# Mutating a nanobody at the surface of MotB

The target, from the bacterial chemotaxis protein MotB: MLEIQDQILFDSGRAEIRQEAQVLLQKVAGIIAEVPNQIVVEGHTDNVPINTAQFPSNWELSVSRAVRVVRFFSEQQKLPAKRFIASGHGEFQPVATNLTVAGRAQNRRVNIIISDLNFLDGETRQNE

The starting nanobody: EVQLVESGGGLVQPGGSLRLSCAASGRTSSVDKMGWYRQAPGKGRELVAGIRASDGRTGYADSVKGRFTISRDNAKNTLYLQMNSLRPEDTAVYYCAFLAWRDDGGLDILVLYWGQGTLVTVSS

The two are predicted to dock like this:
Amino acid sequence: MLEIQDQILFDSGRAEIRQEAQVLLQKVAGIIAEVPNQIVVEGHTDNVPINTAQFPSNWELSVSRAVRVVRFFSEQQKLPAKRFIASGHGEFQPVATNLTVAGRAQNRRVNIIISDLNFLDGETRQNE
Amino acid sequence: EVQLVESGGGLVQPGGSLRLSCAASGRTSSVDKMGWYRQAPGKGRELVAGIRASDGRTGYADSVKGRFTISRDNAKNTLYLQMNSLRPEDTAVYYCAFLAWRDDGGLDILVLYWGQGTLVTVSS
Repeated sequence: MLEIQDQILFDSGRAEIRQEAQVLLQKVAGIIAEVPNQIVVEGHTDNVPINTAQFPSNWELSVSRAVRVVRFFSEQQKLPAKRFIASGHGEFQPVATNLTVAGRAQNRRVNIIISDLNFLDGETRQNE
Repeated sequence: EVQLVESGGGLVQPGGSLRLSCAASGRTSSVDKMGWYRQAPGKGRELVAGIRASDGRTGYADSVKGRFTISRDNAKNTLYLQMNSLRPEDTAVYYCAFLAWRDDGGLDILVLYWGQGTLVTVSS
């Protein structure tokens, strides 16, 4: 699992990937290209509420950031979109306290997971 | 977007039964797969049961096969997990998950949506 803090990937309050972060994501894409696995991209927020037309809640924000990373891999690195699953968890999977600035910064993150799981499919993994 | 809300969790004695519900709202027309995951204290999240939207094919983890039944209503907006013959090791937070296609600016992307979970405690 690769965990990347949002401030590395995104400017505050935005889902567009920072130009500086693209070099990091290109290196990650090189690794993804060498394995056949499904890739799960998970978005996470802190508990600071959001309610905009684009992002009615932290659920939508977290999904949108995950989708933006998937689009980078698919469109700019030419990896097949089928290899990726975008997931958003809103504020509900914290890794640190939301009571401090530092803790909230740790919670604002994107995880990139090379998965052996066949999500919701009992075919080849036999995890029925 | 899809929003999921689980319900039906609670405290139950070993051998008992519970029925979990997952109410889906928002755009549900592009759902590929639906299922239930659980997470016991100190453990990773594991697949419990899944159902494929296109043909209704189901799958179950070995630990629950024969005891749990996944189903959905005809409107496909609510997913159920019937849990029978419950055991203490079934104690976990149960999460509903929907895997759906989302059109994002002309690109179809698979998105996995999660609920907040419902706690099931099996204790004598």

The site spans a MotB helix carrying Val67, Val70 and Arg71, a strand through Ile85 and Ala86, and loops that include Phe119 and Leu120. The nanobody meets it with CDR3, part of CDR1 and several framework residues. Numbering is sequential along each chain.

All structures and binding changes here are computed, not measured. Each variant is built on the best design so far, called the reference, and compared with it.

## 1. D104E/L107W

In CDR3, Asp104 touches MotB's Val67 and forms a salt bridge with Arg71, while Leu107 rests against Arg71 and Glu75. Would D104E/L107W disrupt binding?

Yes, predicted binding is badly disrupted. The variant has no reliable placement on MotB. Tryptophan may be too bulky here, but the two mutations are not separated.

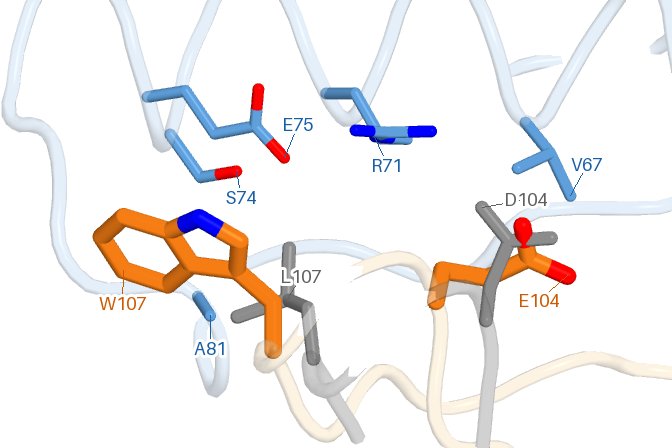
D104E/L107W near MotB's Val67, Arg71 and Glu75, with old side chains gray, new ones orange and target residues blue. In every panel, a dashed line is a polar contact in that particular model; the text follows the consensus of the predictions, so the two can differ.

## 2. D104I

Would D104I, which makes Arg71's acidic partner hydrophobic, count as affinity maturation?

No, predicted affinity erodes sharply, and the binder's position becomes uncertain. Isoleucine cannot form a salt bridge, suggesting that the charge matters here.

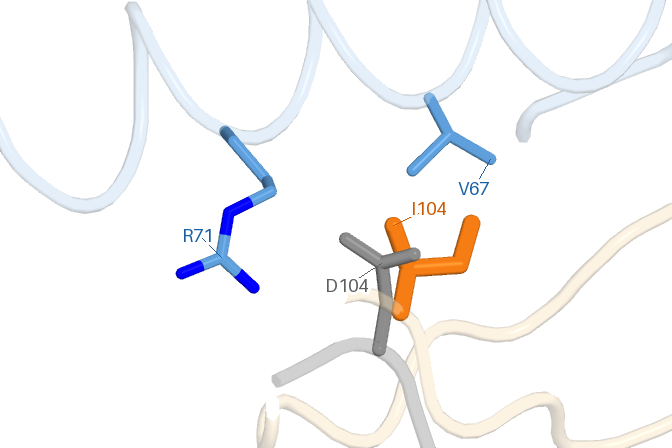
D104I laid onto the earlier design's pose, beside MotB's Val67 and Arg71.

## 3. R102M/L107I/L110Q

Along CDR3, Arg102 grazes MotB's Val63 and Val67, Leu107 meets Arg71 and Glu75, and Leu110 touches Ile85 while pairing backbones with Ala86. Does R102M/L107I/L110Q bind more tightly than the reference?

No, modelled binding is far weaker. Without a dependable structure, there are no contacts to show which mutation is responsible.

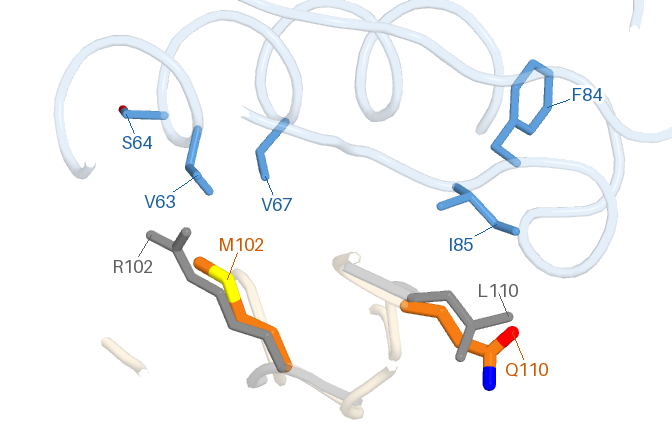
R102M and L110Q near MotB's Val63, Val67, Phe84 and Ile85.

## 4. L107Q/L110Q

Would L107Q/L110Q, which makes the leucines facing MotB's Glu75 and Ile85 polar, disrupt binding?

No, it enhances predicted binding and becomes the reference. Gln107 hydrogen-bonds to the target's Ser74. Gln110 keeps leucine's contacts and adds hydrogen bonds to the backbone of MotB's Lys82 and Phe84. Both amides seem to find polar partners that leucine cannot use, though their separate contributions are unknown.

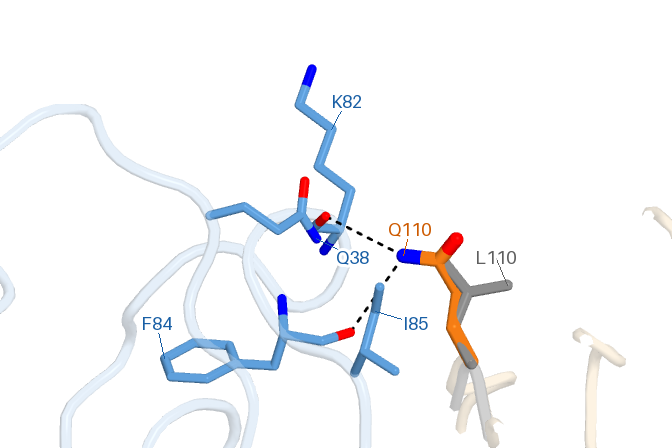
L110Q beside MotB's Lys82, Phe84 and Ile85.

## 5. Q110P

Gln110 now engages MotB through both side chain and backbone. Would Q110P mature affinity?

No, computed affinity falls steeply. Proline still touches the target's Ile85 and keeps a backbone bond with Ala86, but the bonds to Lys82 and Phe84 disappear. That loss, perhaps with the ring's constraint on CDR3, is the likely cost.

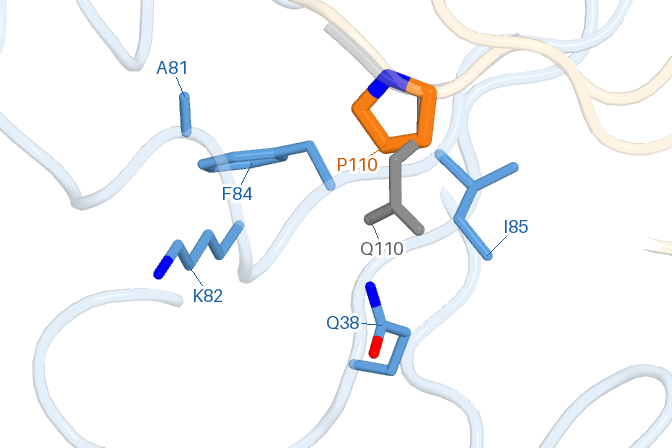
Q110P beside MotB's Lys82, Phe84 and Ile85.

## 6. K33R/I109P

Lys33 in CDR1 lies against MotB's Leu120, and Ile109 in CDR3 against Val67. Does K33R/I109P bind more tightly?

No, binding is predicted to be much weaker, with no settled arrangement for the complex. Proline could distort CDR3 just before it pairs with the target strand, although arginine may share the blame.

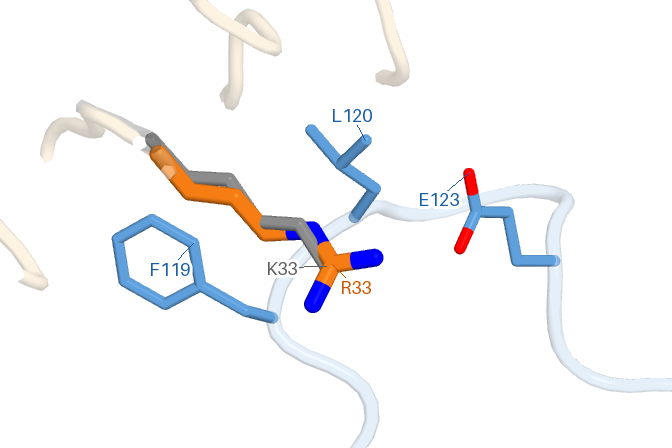
K33R near MotB's Phe119, Leu120 and Glu123.

## 7. M34L/Q110Y/L112Y

Met34 in CDR1 brushes MotB's Leu120. Gln110 and Leu112 both pair with Ala86, and Leu112 also touches Ile85 and Phe119. Would M34L/Q110Y/L112Y disrupt binding?

Yes, severely, according to the prediction, which cannot place the binder reliably. Two aromatic rings might crowd the strand pairing, but no mutation is isolated.

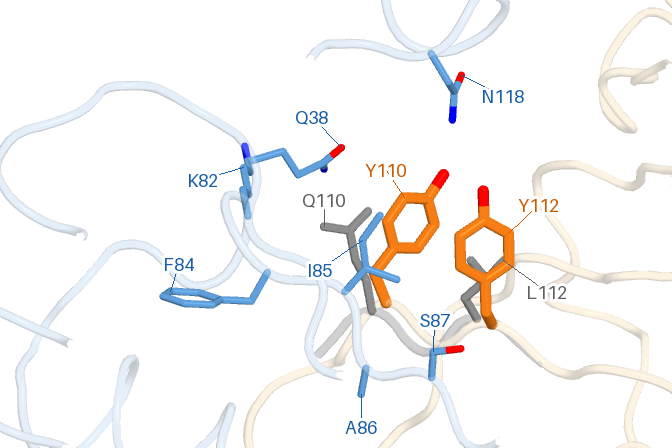
Q110Y and L112Y around MotB's Phe84, Ile85, Ala86 and Ser87.

## 8. D104E

Asp104 holds MotB's Arg71 through a salt bridge and a backbone hydrogen bond. Would D104E alone be an affinity-maturing change?

Yes, predicted affinity matures, and this becomes the reference. Glu104 gives up the backbone bond but keeps the salt bridge and reaches the target's Val67. The extra methylene probably adds hydrophobic contact without sacrificing charge. In hindsight, L107W is the likelier problem in variant 1.

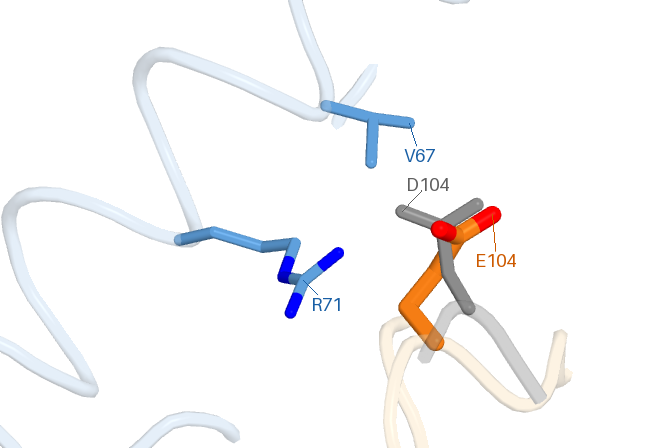
D104E beside MotB's Val67 and Arg71.

## 9. R57H/I109L/V111I

Arg57 in CDR2 has no lasting target contact, Ile109 now touches MotB's Val70 and Arg71, and Val111 meets Ala86. Does R57H/I109L/V111I bind more tightly?

Yes, it is predicted to, and all three mutations enter the reference. His57 grazes the target's Glu123, Leu109 stays on Val70, and Ile111 lightly contacts Val63, Val67 and Ala86. The binder's Arg45 also gains a salt bridge with Glu42, and Gln107 a hydrogen bond to Glu75. A subtle reseating may explain the gain, which cannot be credited to any one mutation.

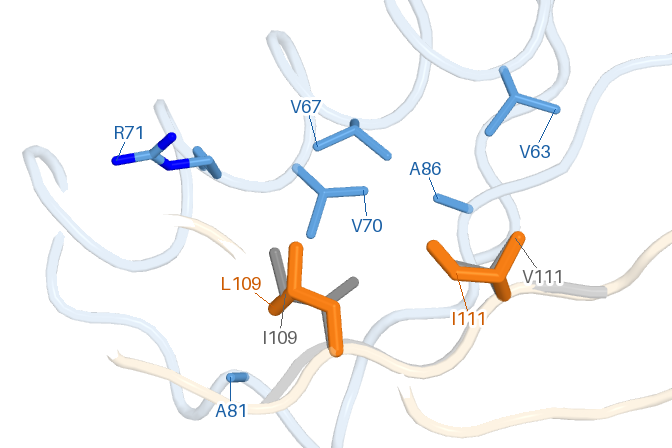
I109L and V111I among MotB's Val63, Val67, Val70 and Ala86.

## 10. H57N/L112W

His57 only skims MotB's Glu123, whereas Leu112 touches Ile85 and Phe119. Would H57N/L112W disrupt binding?

Yes, modelled binding suffers heavily. Asn57 finds no steady partner. Trp112 keeps the target's Ile85 and Ala86 but loses Phe119, and Gln110 loses its bonds to Lys82 and Phe84. The large ring may shift CDR3, though H57N could also contribute.

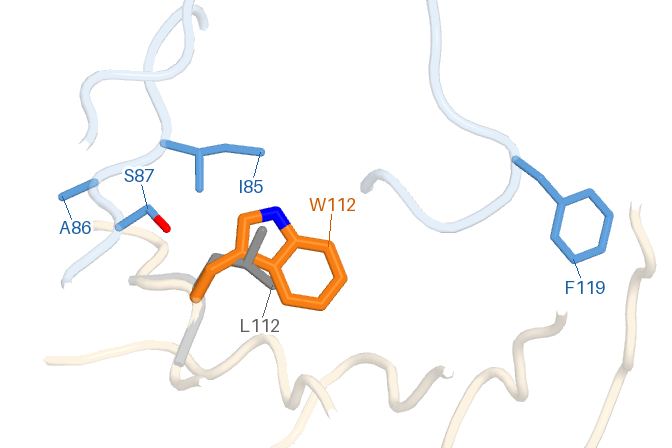
L112W near MotB's Ile85, Ala86, Ser87 and Phe119.

## 11. G50S

Gly50 in CDR2 makes only slight contact with MotB's Leu120. Would G50S mature affinity?

No, expected affinity drops sharply. Ser50 presses against Leu120 and hydrogen-bonds to the backbone of the target's Gly122. Yet Gln107 loses Glu75, and Gln110 loses Lys82 and Phe84. Even a small side chain here may nudge the binder out of position, so that a local gain costs bonds elsewhere.

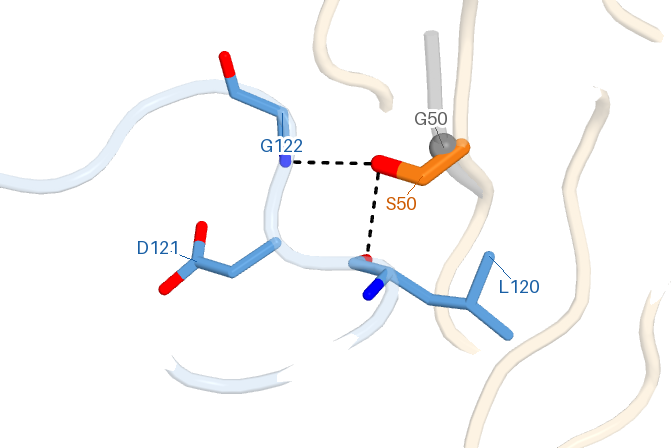
G50S beside MotB's Leu120, Asp121 and Gly122.

## 12. Q107S

Gln107 hydrogen-bonds to MotB's Ser74 and Glu75. Does the Q107S variant bind more tightly?

No, predicted binding is weaker. Ser107 makes no persistent target contact. It is polar, but probably too short to reach the helix.

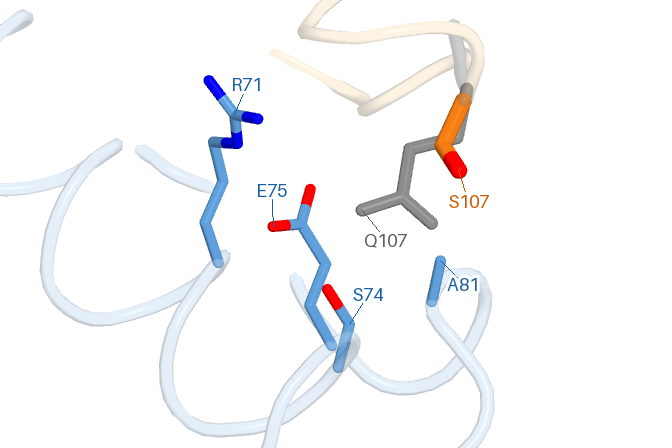
Q107S near MotB's Arg71, Ser74 and Glu75.

## 13. D32L/G35M

Neither Asp32 nor Gly35, both in CDR1, steadily touches MotB. Would D32L/G35M disrupt binding?

Yes, computed binding is greatly weakened. The new residues make no steady contact either, but Leu112 loses the target's Ile85 and Phe119, and Gln107 loses Glu75. The effect looks indirect, possibly because methionine needs room that glycine left for CDR3.

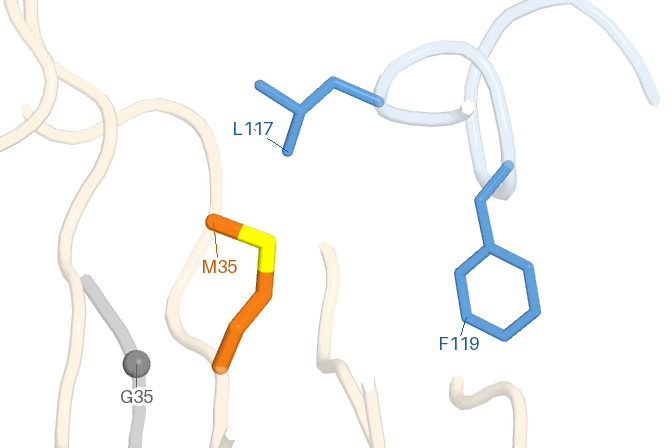
G35M near MotB's Leu117 and Phe119.

## 14. K33G

In this reference, Lys33 rests on MotB's Leu120 and forms a salt bridge with Asp121. Would K33G be an affinity-maturing change?

No, predicted affinity erodes badly. Gly33 scarcely reaches Leu120, the salt bridge is gone, and Gln107 loses Glu75. Lysine likely serves twice, with its carbon chain against the leucine and its charged tip at the aspartate.

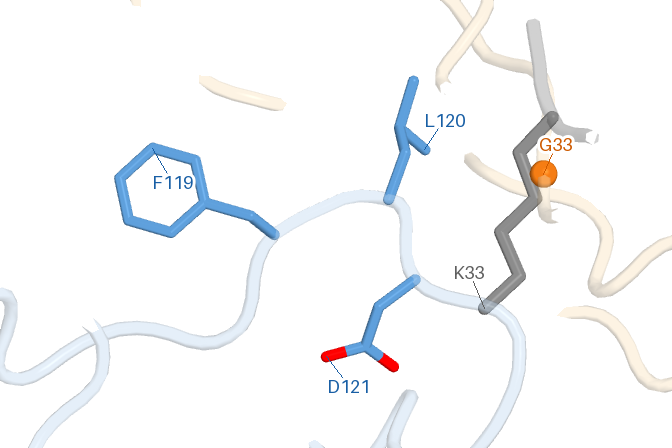
K33G near MotB's Phe119, Leu120 and Asp121.

## 15. D32N/L99I/L109N

Asp32 has no regular partner, while in CDR3 Leu99 touches MotB's Ile85 and Leu109 touches Val70. Does D32N/L99I/L109N bind more tightly?

No, predicted binding is far weaker. Asn32 stays unengaged, and Ile99 switches to the target's Phe119 and Leu120. Asn109 keeps Val70 and adds hydrogen bonds to Ser74 and the Ala81 backbone. However, Gln107 loses Ser74, Glu104 loses Val67, and the binder's Arg102 approaches the like-charged Arg71. The rearrangement seems to cost more than the new bonds repay, with no single mutation clearly responsible.

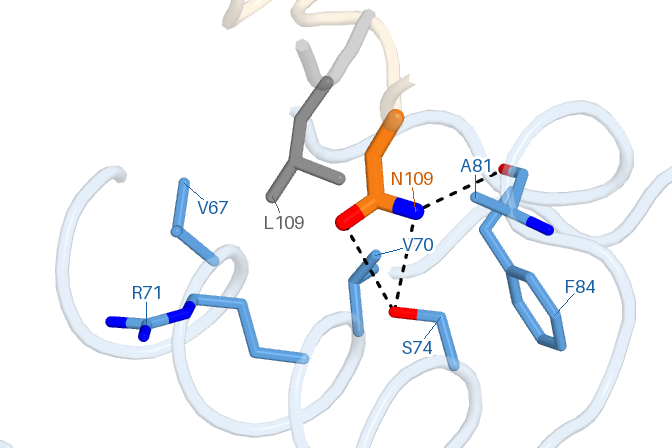
L109N near MotB's Val70, Ser74 and Ala81.

## What MotB wants from a binder

The best design is variant 9, carrying R57H/D104E/L107Q/I109L/L110Q/V111I. It is predicted to bind far better than the start, with moderate confidence in its interface.

Its sequence: EVQLVESGGGLVQPGGSLRLSCAASGRTSSVDKMGWYRQAPGKGRELVAGIRASDGHTGYADSVKGRFTISRDNAKNTLYLQMNSLRPEDTAVYYCAFLAWRDEGGQDLQILYWGQGTLVTVSS

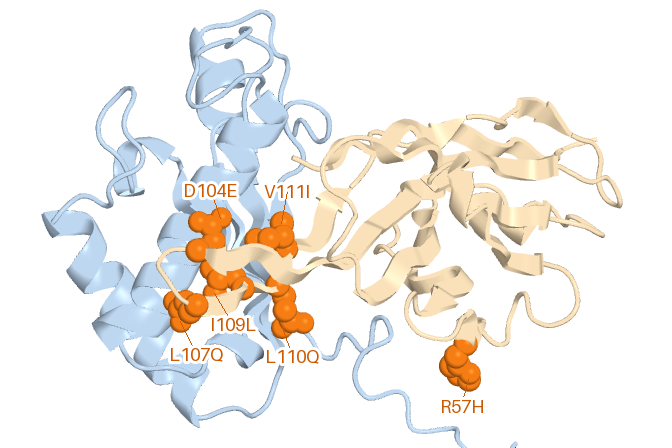
The final complex, with MotB pale blue, the nanobody pale orange and side chains changed from the start as orange spheres.

The predictions favor a CDR3 that pairs backbones with MotB's Ala86 through positions 110 and 112. Glutamine suits 110, where it can reach exposed target backbone, and leucines at 99 and 112 cover Ile85.

Along the target helix, they favor glutamate at 104, a long polar side chain at 107 for Ser74 and Glu75, and an aliphatic one at 109 for Val70. Glu104 touches Val67, though its salt bridge to Arg71 is not a steady feature of the final model.

Lys33 suits MotB's Leu120 and Asp121. The framework contributes too, with Tyr37 on the target's Phe119, Arg45 at Glu42 and Trp114 at Ser87 and His89.

The predictions argue against a hydrophobic residue at 104, proline at 110, shortening 33 or 107, and adding a side chain at Gly50. Aromatics at 107, 110 or 112, proline at 109 and bulk at 35 also look risky, although each was tried only alongside other mutations.